A binder at this site on a plant glutaredoxin domain-containing protein (from Pentapetalae) must pair with strand backbone and cover nonpolar side chains, while also accommodating charges of both signs on the surrounding helices and loops. The binder here was a nanobody, numbered sequentially along its chain. All effects on binding, like the structures themselves, were predicted by computer and not measured in a laboratory.

Target: MQTPTPTKVHELVAENTVIVFGQRGCCMCYVMKLLLLGLGVNPAIFGLDDGDVEDVSNELLKISGESSVELPVVFVGGKLFGGLERLMAMHITGELVPILKEAKALWL

Starting nanobody: QVQLQESGGGLVQAGESLRLSCAASGGTFSIQIMGWFRQAPGKEREFVASILRSGSTTYAMDFVKGRFTISRDNSKNTLYLQMNSLKPEDTAVYYCAAADEYGREDREEDYDYWGQGTQVTVSS

Modelled complex:
């Protein structure tokens, strides 16, 4: 059985304007998906199994340049945006939609 | 609910070609990956090929590389498998599958939706 490689993770971040990474079946990933869909964004979703978490997390750290990452996270425009808490906070303050438009995830 | 319907199977001679189609309907906006699996008589279902929702990135098992080409037409929500240079060992029921999340493309447990299958028989 083949697992996703670091190259696949980098390609997915580059090819998808909005992508969520989280463990398969994660409730927080589902909430993030529903929130984004409600705004008119259809995010890509990468569901990790337990065997993939360390390798994929390490690749996400390389892409984002951060010192740590706690799943689930969303990348917007190829850059780490944050997890569910940040997504919700920016939505509540009305800042999320402008960020999504700037990244071309929503049309003007 | 996503529904998948395969077509294009049949009986052919070794060396001939077939093109399988898989029409997707329902909540297809959620689909991240589509793929083909096959099951020969008395064997486990095995992965053949998959394609990401962008349509530009594909994966295929070594036993079909160079002979089978997976593609999709997102405007028609249709997945294709072009099978060239068919061999008797390609005889199987071919299944279309789709998933709402990326993951391990060759693991059938990661696919959420399945068609009923289409029979491909290759005579020598």
């Amino acid at each position: 059985m083949q697992t996703p490689t670091p190259t696949k993770v980098h390609e997915l971040v580059a090819e998808n304007t909005v992508i969520v990474f989280g463990q398969r079946g994660c409730c927080m990933c589902y909430v993030m998906k529903l929130l984004l869909l409600g705004l008119g964004v259809n995010p890509a979703i990468f569901g990790l199994d337990d065997g993939d978490v360390e390798d994929v997390s390490n690749e996400l750290l390389k892409i984002s340049g951060e010192s740590s990452v706690e799943l689930p996270v969303v990348f917007v425009g190829g850059k780490l945006f944050g997890g569910l808490e940040r997504l919700m906070a920016m939505h509540i303050t009305g800042e999320l939609v402008p960020i999504l438009k700037e990244a071309k995830a929503l049309w003007l | 609910q996503v529904q998948l319907q395969e077509s294009g199977g049949g009986l052919v001679q070794a060396g001939e070609s077939l093109r399988l189609s898989c029409a997707a309907s329902g909540g297809t906006f959620s689909i991240q990956i589509m793929g083909w699996f096959r099951q020969a008589p008395g064997k486990e279902r095995e992965f053949v090929a998959s394609i990401l929702r962008s349509g530009s990135t594909t994966y295929a098992m070594d036993f079909v590389k160079g002979r089978f080409t997976i593609s999709r037409d997102n405007s028609k929500n249709t997945l294709y498998l072009q099978m060239n240079s068919l061999k008797p060992e390609d005889t199987a029921v071919y299944y279309c599958a789709a998933a709402d999340e990326y993951g391990r493309e060759d693991r059938e447990e990661d696919y959420d939706y399945w068609g009923q299958g289409t029979q491909v028989t290759v005579s020598s």

In the starting model, the nanobody's CDR3 lay along the target's Ile45–Gly47 strand and reached its Lys8, Arg24, Asp49 and Asp52. CDR1 and CDR2 met the target around Asn42–Ala44 and Glu15. Every change below was made to the nanobody in the running best.

The first variant carried Arg107Tyr in CDR3, where the arginine had formed a salt bridge with the target's Asp49. Computed binding went up, and this became the running best. The tyrosine only grazed Asp49, but the nanobody's Tyr102 and Glu105 now packed against the target's Ala44 and Lys8, respectively. The benefit may have come from how the whole loop settled.

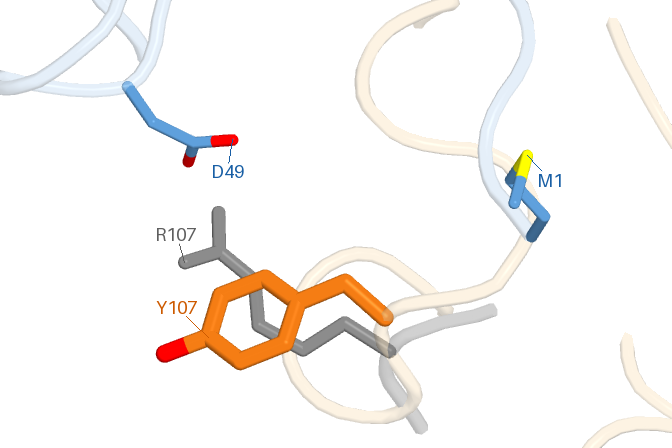
Arg107Tyr beside the target's Met1 and Asp49, with the old side chain gray, the new one orange and target residues blue. Throughout, dashed lines are the polar contacts of just the one model drawn; the description keeps to bonds found in a majority of the models.

Leu52Tyr, Ser54His and Ser56Arg were combined in CDR2. The leucine had brushed the target's Leu12 and Glu15, and neither serine had a stable contact. Computed binding rose sharply, and all three were kept. Tyr52 hydrogen-bonded to the target's Lys8 and packed on Leu12, His54 hydrogen-bonded to Glu15, and Arg56 formed salt bridges with Glu11 and Glu15. The longer side chains probably reached a helix that had been poorly engaged, although no single change could be credited.

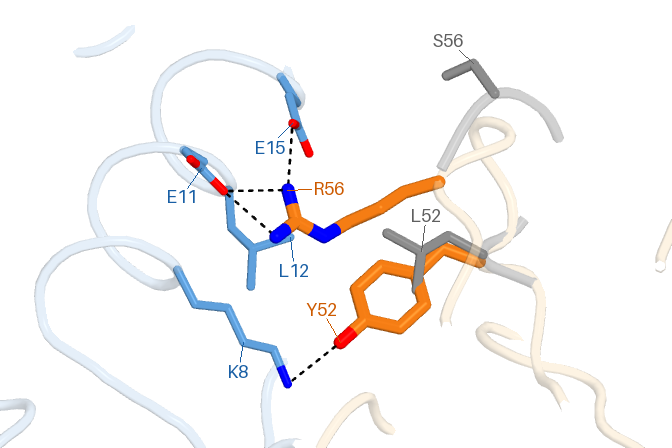
Leu52Tyr and Ser56Arg with the target's Lys8, Glu11, Leu12 and Glu15, the old binder laid onto the new pose.

Gln32Lys altered a CDR1 residue that hydrogen-bonded to the target's backbone at Pro43 and Ile45 and rested on Ala44 and Ile45. Computed binding fell steeply, and no reliable complex was predicted. An amide can both donate and accept hydrogen bonds, whereas lysine only donates and brings a charge, which may have suited this strand poorly.

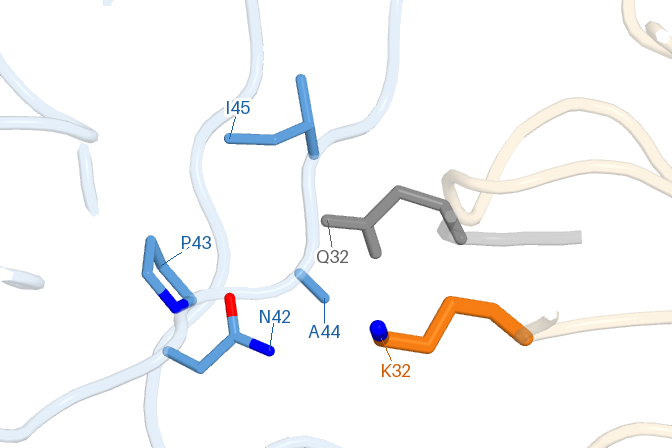
Gln32Lys near the target's Asn42, Pro43, Ala44 and Ile45.

Gln32Phe replaced the same glutamine, together with His54Tyr and Arg56Lys at the residues engaging the target's Glu15 and Glu11. The result was a large drop in computed binding, with no trustworthy placement. Phenylalanine cannot supply the amide's hydrogen bonds, but the other changes may also have contributed.

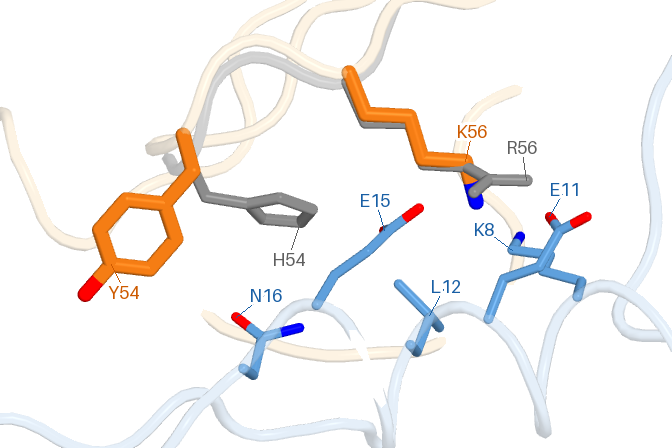
His54Tyr and Arg56Lys near the target's Glu11, Glu15 and Asn16, the variant laid onto the earlier design's pose.

Glu105Tyr exchanged the CDR3 carboxylate that paired with the target's Lys8. Computed binding went far down, and the binding mode became uncertain. Losing the salt bridge was a likely cause, although the ring's bulk could also have mattered.

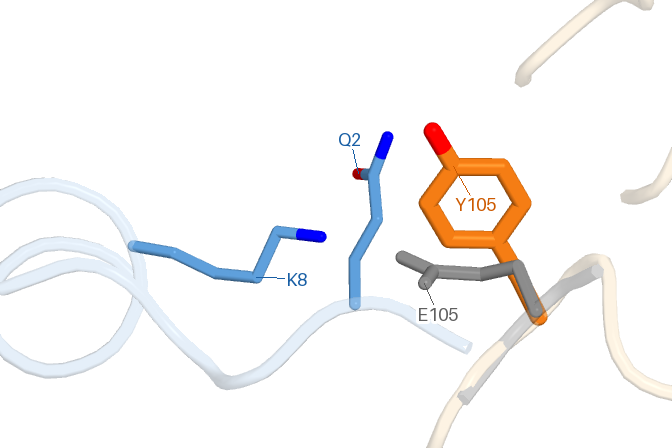
Glu105Tyr beside the target's Gln2 and Lys8.

Another variant combined Arg56Lys, Glu101Ser and Arg104Lys. Arg56 had paired with the target's Glu11 and Glu15, and Arg104 with Asp49 and Asp52. Glu101 had formed a salt bridge with the target's Arg24, hydrogen-bonded to the Gly25 backbone and packed on Ile45 and Gly47. Computed binding dropped heavily, without a dependable structure. The lysines preserved charge, which made the short, neutral serine a plausible but unproven culprit.

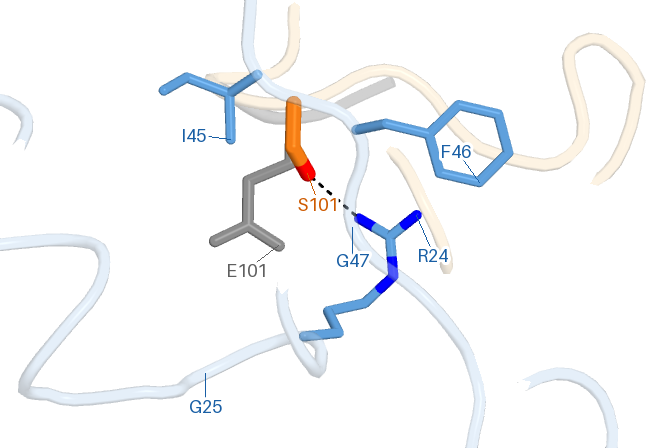
Glu101Ser with the target's Arg24, Gly25 and Ile45–Gly47.

Arg104Asn placed a small amide where the arginine had bridged the target's Asp49 and Asp52. Computed binding increased, and the change joined the running best. Asn104 hydrogen-bonded to both aspartates and to the target's Thr5, while the nanobody's Tyr107 now packed on Asp49. A compact polar group apparently fitted here better than a long, flexible cation.

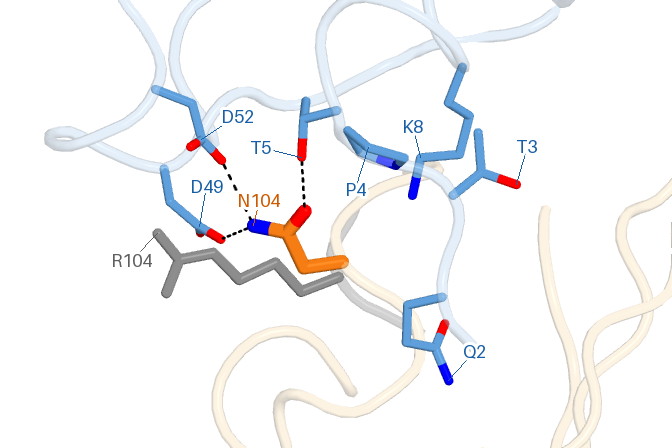
Arg104Asn among the target's Thr5, Lys8, Asp49 and Asp52.

Tyr107Arg returned the original residue to the position now resting on the target's Asp49. Computed binding went down. The salt bridge re-formed, but the nanobody's Tyr52 lost its hydrogen bond to the target's Lys8, and His54 and Asp106 lost packing on the target's Asn16 and Gln2. As in the first variant, this ion pair seemed worth less than the overall fit obtained with tyrosine.

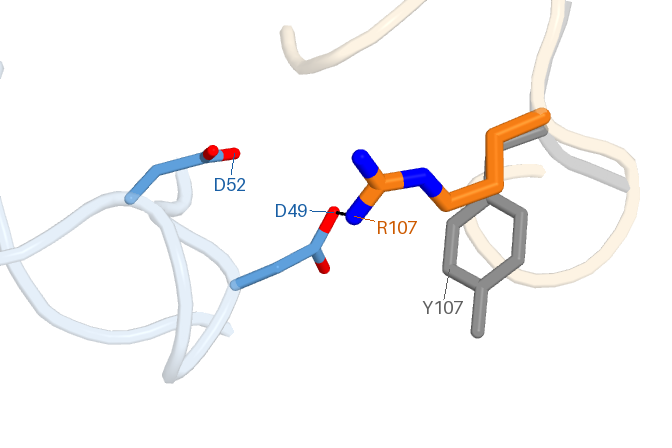
Tyr107Arg near the target's Asp49 and Asp52.

Thr58Val, Asn104Gln and Asp110Glu were tested together. Thr58 had skimmed the target's Gln2, Asn104 had bonded to Thr5, Asp49 and Asp52, and Asp110 had held Arg24 through a salt bridge and a backbone hydrogen bond. Computed binding declined greatly. Val58 made no lasting contact, Gln104 lost the asparagine's hydrogen bonds, and Glu110 kept the salt bridge but not the backbone bond. Side-chain length may have mattered at 104 or 110, though neither change was isolated.

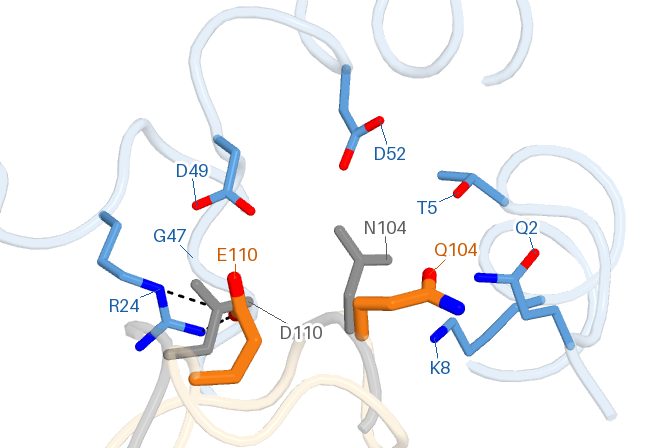
Asn104Gln and Asp110Glu with the target's Thr5, Lys8, Arg24, Asp49 and Asp52.

Gly103Met, Tyr107Arg and Asp110Leu changed CDR3 residues that contacted the target's Lys8 (through the glycine backbone), Asp49 and Arg24, respectively. A large decrease in computed binding followed. Met103 lacked the bond to Lys8, Arg107 paired with Asp49, and Leu110 still touched Arg24 but could form no salt bridge. Any of them may have contributed, and Tyr107Arg had already been unfavorable alone.

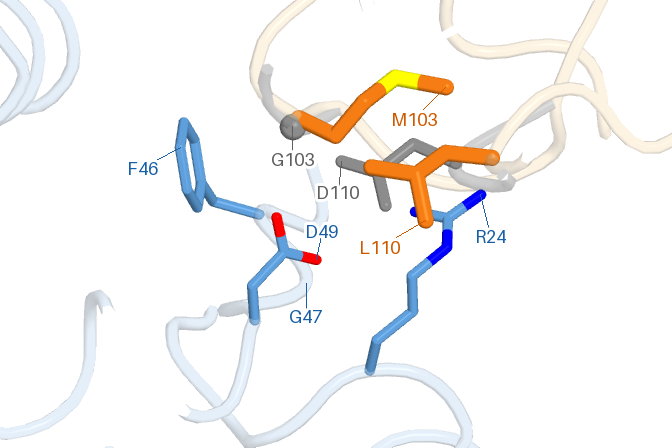
Gly103Met and Asp110Leu near the target's Arg24, Phe46, Gly47 and Asp49.

Tyr59Arg changed a CDR2 residue in faint contact with the target's Met1. Computed binding went down substantially. The arginine hydrogen-bonded to the Met1 backbone and packed on Gln2 and Thr3, but the nanobody's Tyr52 and Arg56 lost their bonds to the target's Lys8 and Glu11. Contact with the probably mobile chain end seemed a poor trade for contact with the helix.

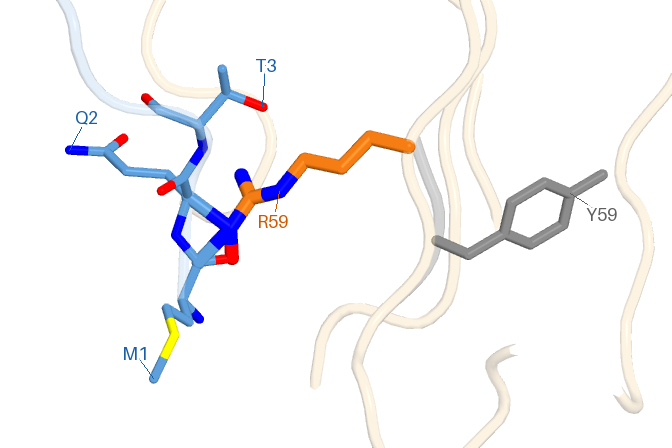
Tyr59Arg beside the target's Met1, Gln2 and Thr3.

Tyr52Pro replaced the ring that lay on the target's Leu12 and hydrogen-bonded to Lys8. Computed binding was far lower. Proline made no persistent contact, and the nanobody's His54 left the target's Asn16. This suggested that the tyrosine mattered, although proline may also have distorted CDR2.

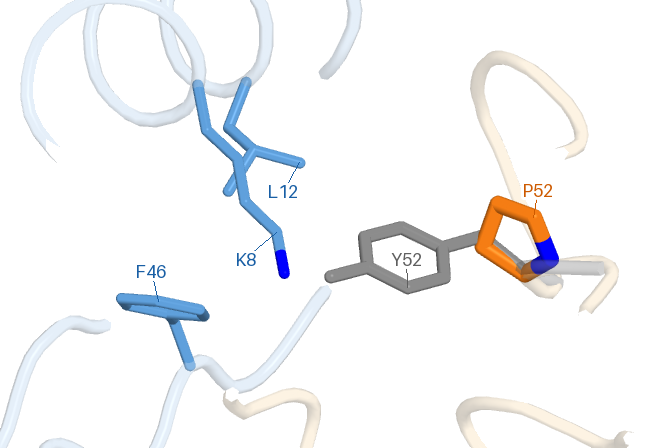
Tyr52Pro with the target's Lys8, Leu12 and Phe46.

Arg56Lys, Glu101Asp and Gly103Val affected the partners of the target's Glu11 and Glu15, Arg24, and Lys8, respectively. Computed binding plunged, and no credible arrangement emerged. All charges were preserved, so altered reach, hydrogen-bond geometry or crowding at the glycine could have been responsible.

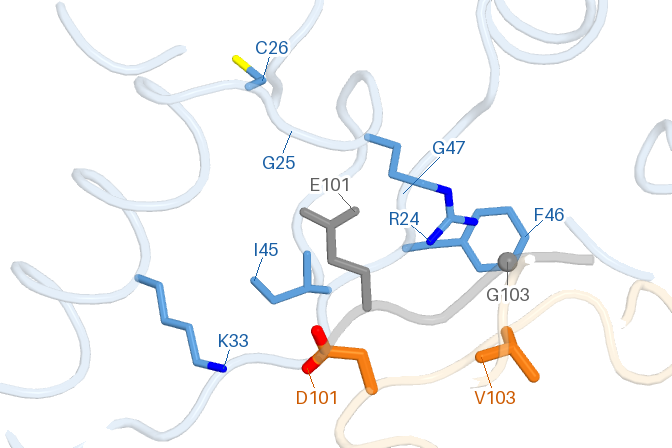
Glu101Asp and Gly103Val near the target's Arg24, Gly25 and Ile45–Gly47.

Asp100Leu made nonpolar a CDR3 residue that only brushed the target's Ile45. Computed binding decreased. Leucine came no more firmly into contact, while the nanobody's Glu101 and Tyr52 lost hydrogen bonds to the target's Gly25 and Lys8. The aspartate may have helped shape the loop, since its direct contacts did not explain the result.

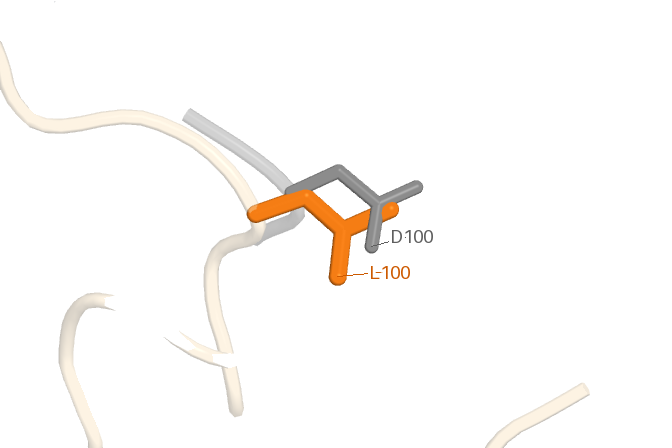
Asp100Leu, with no target residue close enough to be drawn.

Thr58Pro, Gly103Asn and Glu105Tyr combined a change at a marginal contact with the target's Gln2 and changes at residues bonded to its Lys8. Computed binding sank a long way, and the complex could not be modelled with confidence. Glu105Tyr had done this alone, so little could be concluded about the others.

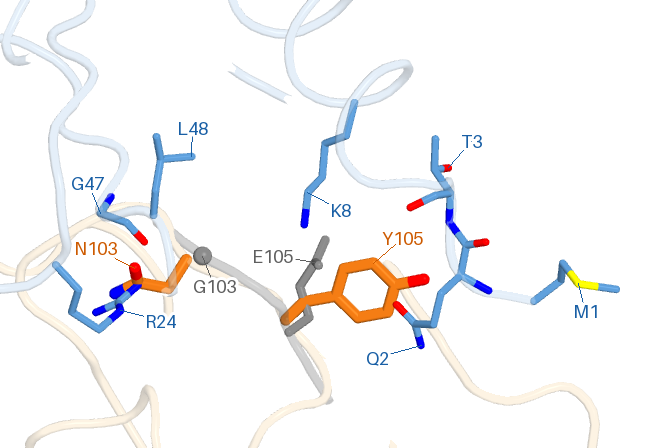
Gly103Asn and Glu105Tyr near the target's Gln2, Lys8 and Gly47, the variant laid onto the earlier design's pose.

Asp106Tyr enlarged a CDR3 residue packed against the target's Gln2. Computed binding fell by a wide margin. The ring touched both Met1 and Gln2, but the nanobody's Gln32 lost its hydrogen bonds to the target's Pro43 and Ile45 backbone. Bulk at this edge may have tipped CDR1 away from the strand.

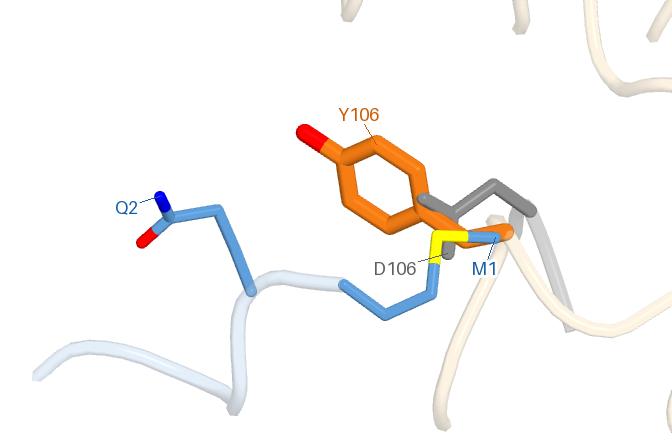
Asp106Tyr beside the target's Met1 and Gln2.

Asn104Tyr put an aromatic ring in place of the amide bonded to the target's Thr5, Asp49 and Asp52. Computed binding went down sharply. The tyrosine packed widely, including on the target's Met1, Pro4, Arg24 and Leu48, and hydrogen-bonded to Asp49 and Asp52. However, the nanobody shifted and its Gln32 again lost its backbone partners, suggesting that the ring fitted only at the expense of the rest of the interface.

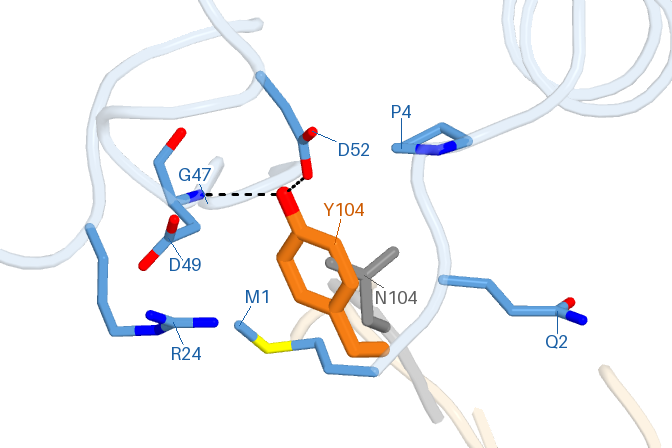
Asn104Tyr among the target's Met1, Pro4, Arg24, Asp49 and Asp52.

Glu101Trp replaced the carboxylate that bound the target's Arg24 and Gly25. Computed binding dropped greatly. Tryptophan packed on the target's Gln23, Arg24, Cys29, Ile45 and Gly47, but the salt bridge and hydrogen bond were gone, and the nanobody's Asn104 lost its bonds to the target's Thr5 and Asp49. Extra packing apparently could not replace a well-placed charge.

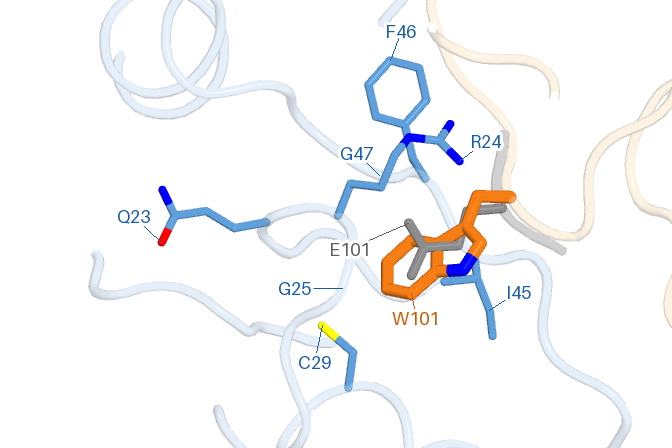
Glu101Trp with the target's Gln23, Arg24, Gly25, Cys29 and Ile45–Gly47.

The best design overall carried Leu52Tyr, Ser54His, Ser56Arg, Arg104Asn and Arg107Tyr. Its computed binding was far above that of the start, and its interface was predicted with confidence.

Final nanobody: QVQLQESGGGLVQAGESLRLSCAASGGTFSIQIMGWFRQAPGKEREFVASIYRHGRTTYAMDFVKGRFTISRDNSKNTLYLQMNSLKPEDTAVYYCAAADEYGNEDYEEDYDYWGQGTQVTVSS

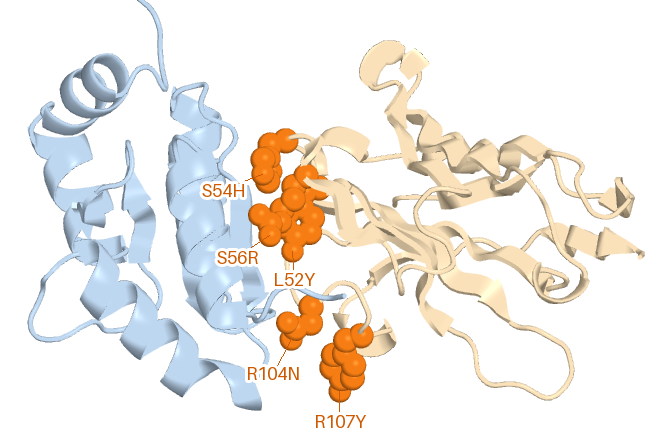
The final complex, with the target pale blue, the nanobody pale orange and side chains that differ from the start as orange spheres.

For this target, the predictions favored a binder anchored on the Pro43–Gly47 backbone by an amide at position 32 and by the main chain of Tyr102, which was never varied. They favored carboxylates at binder positions 101 and 110 facing the target's Arg24 and at 105 facing Lys8, with glycine at 103, although 103 and 110 were changed only in combinations. The target's Lys8–Glu15 helix was best met by tyrosine at 52, histidine at 54 and arginine at 56, taken as a set. Near the target's Asp49 and Asp52, asparagine at 104 and tyrosine at 107 were preferred to arginine, so opposite charge alone was an unreliable guide. The predictions disfavored large aromatics at 101 and 104–106, proline at 52, leucine at 100, and new contacts with the target's N-terminus that came at the cost of bonds to the strand or helix.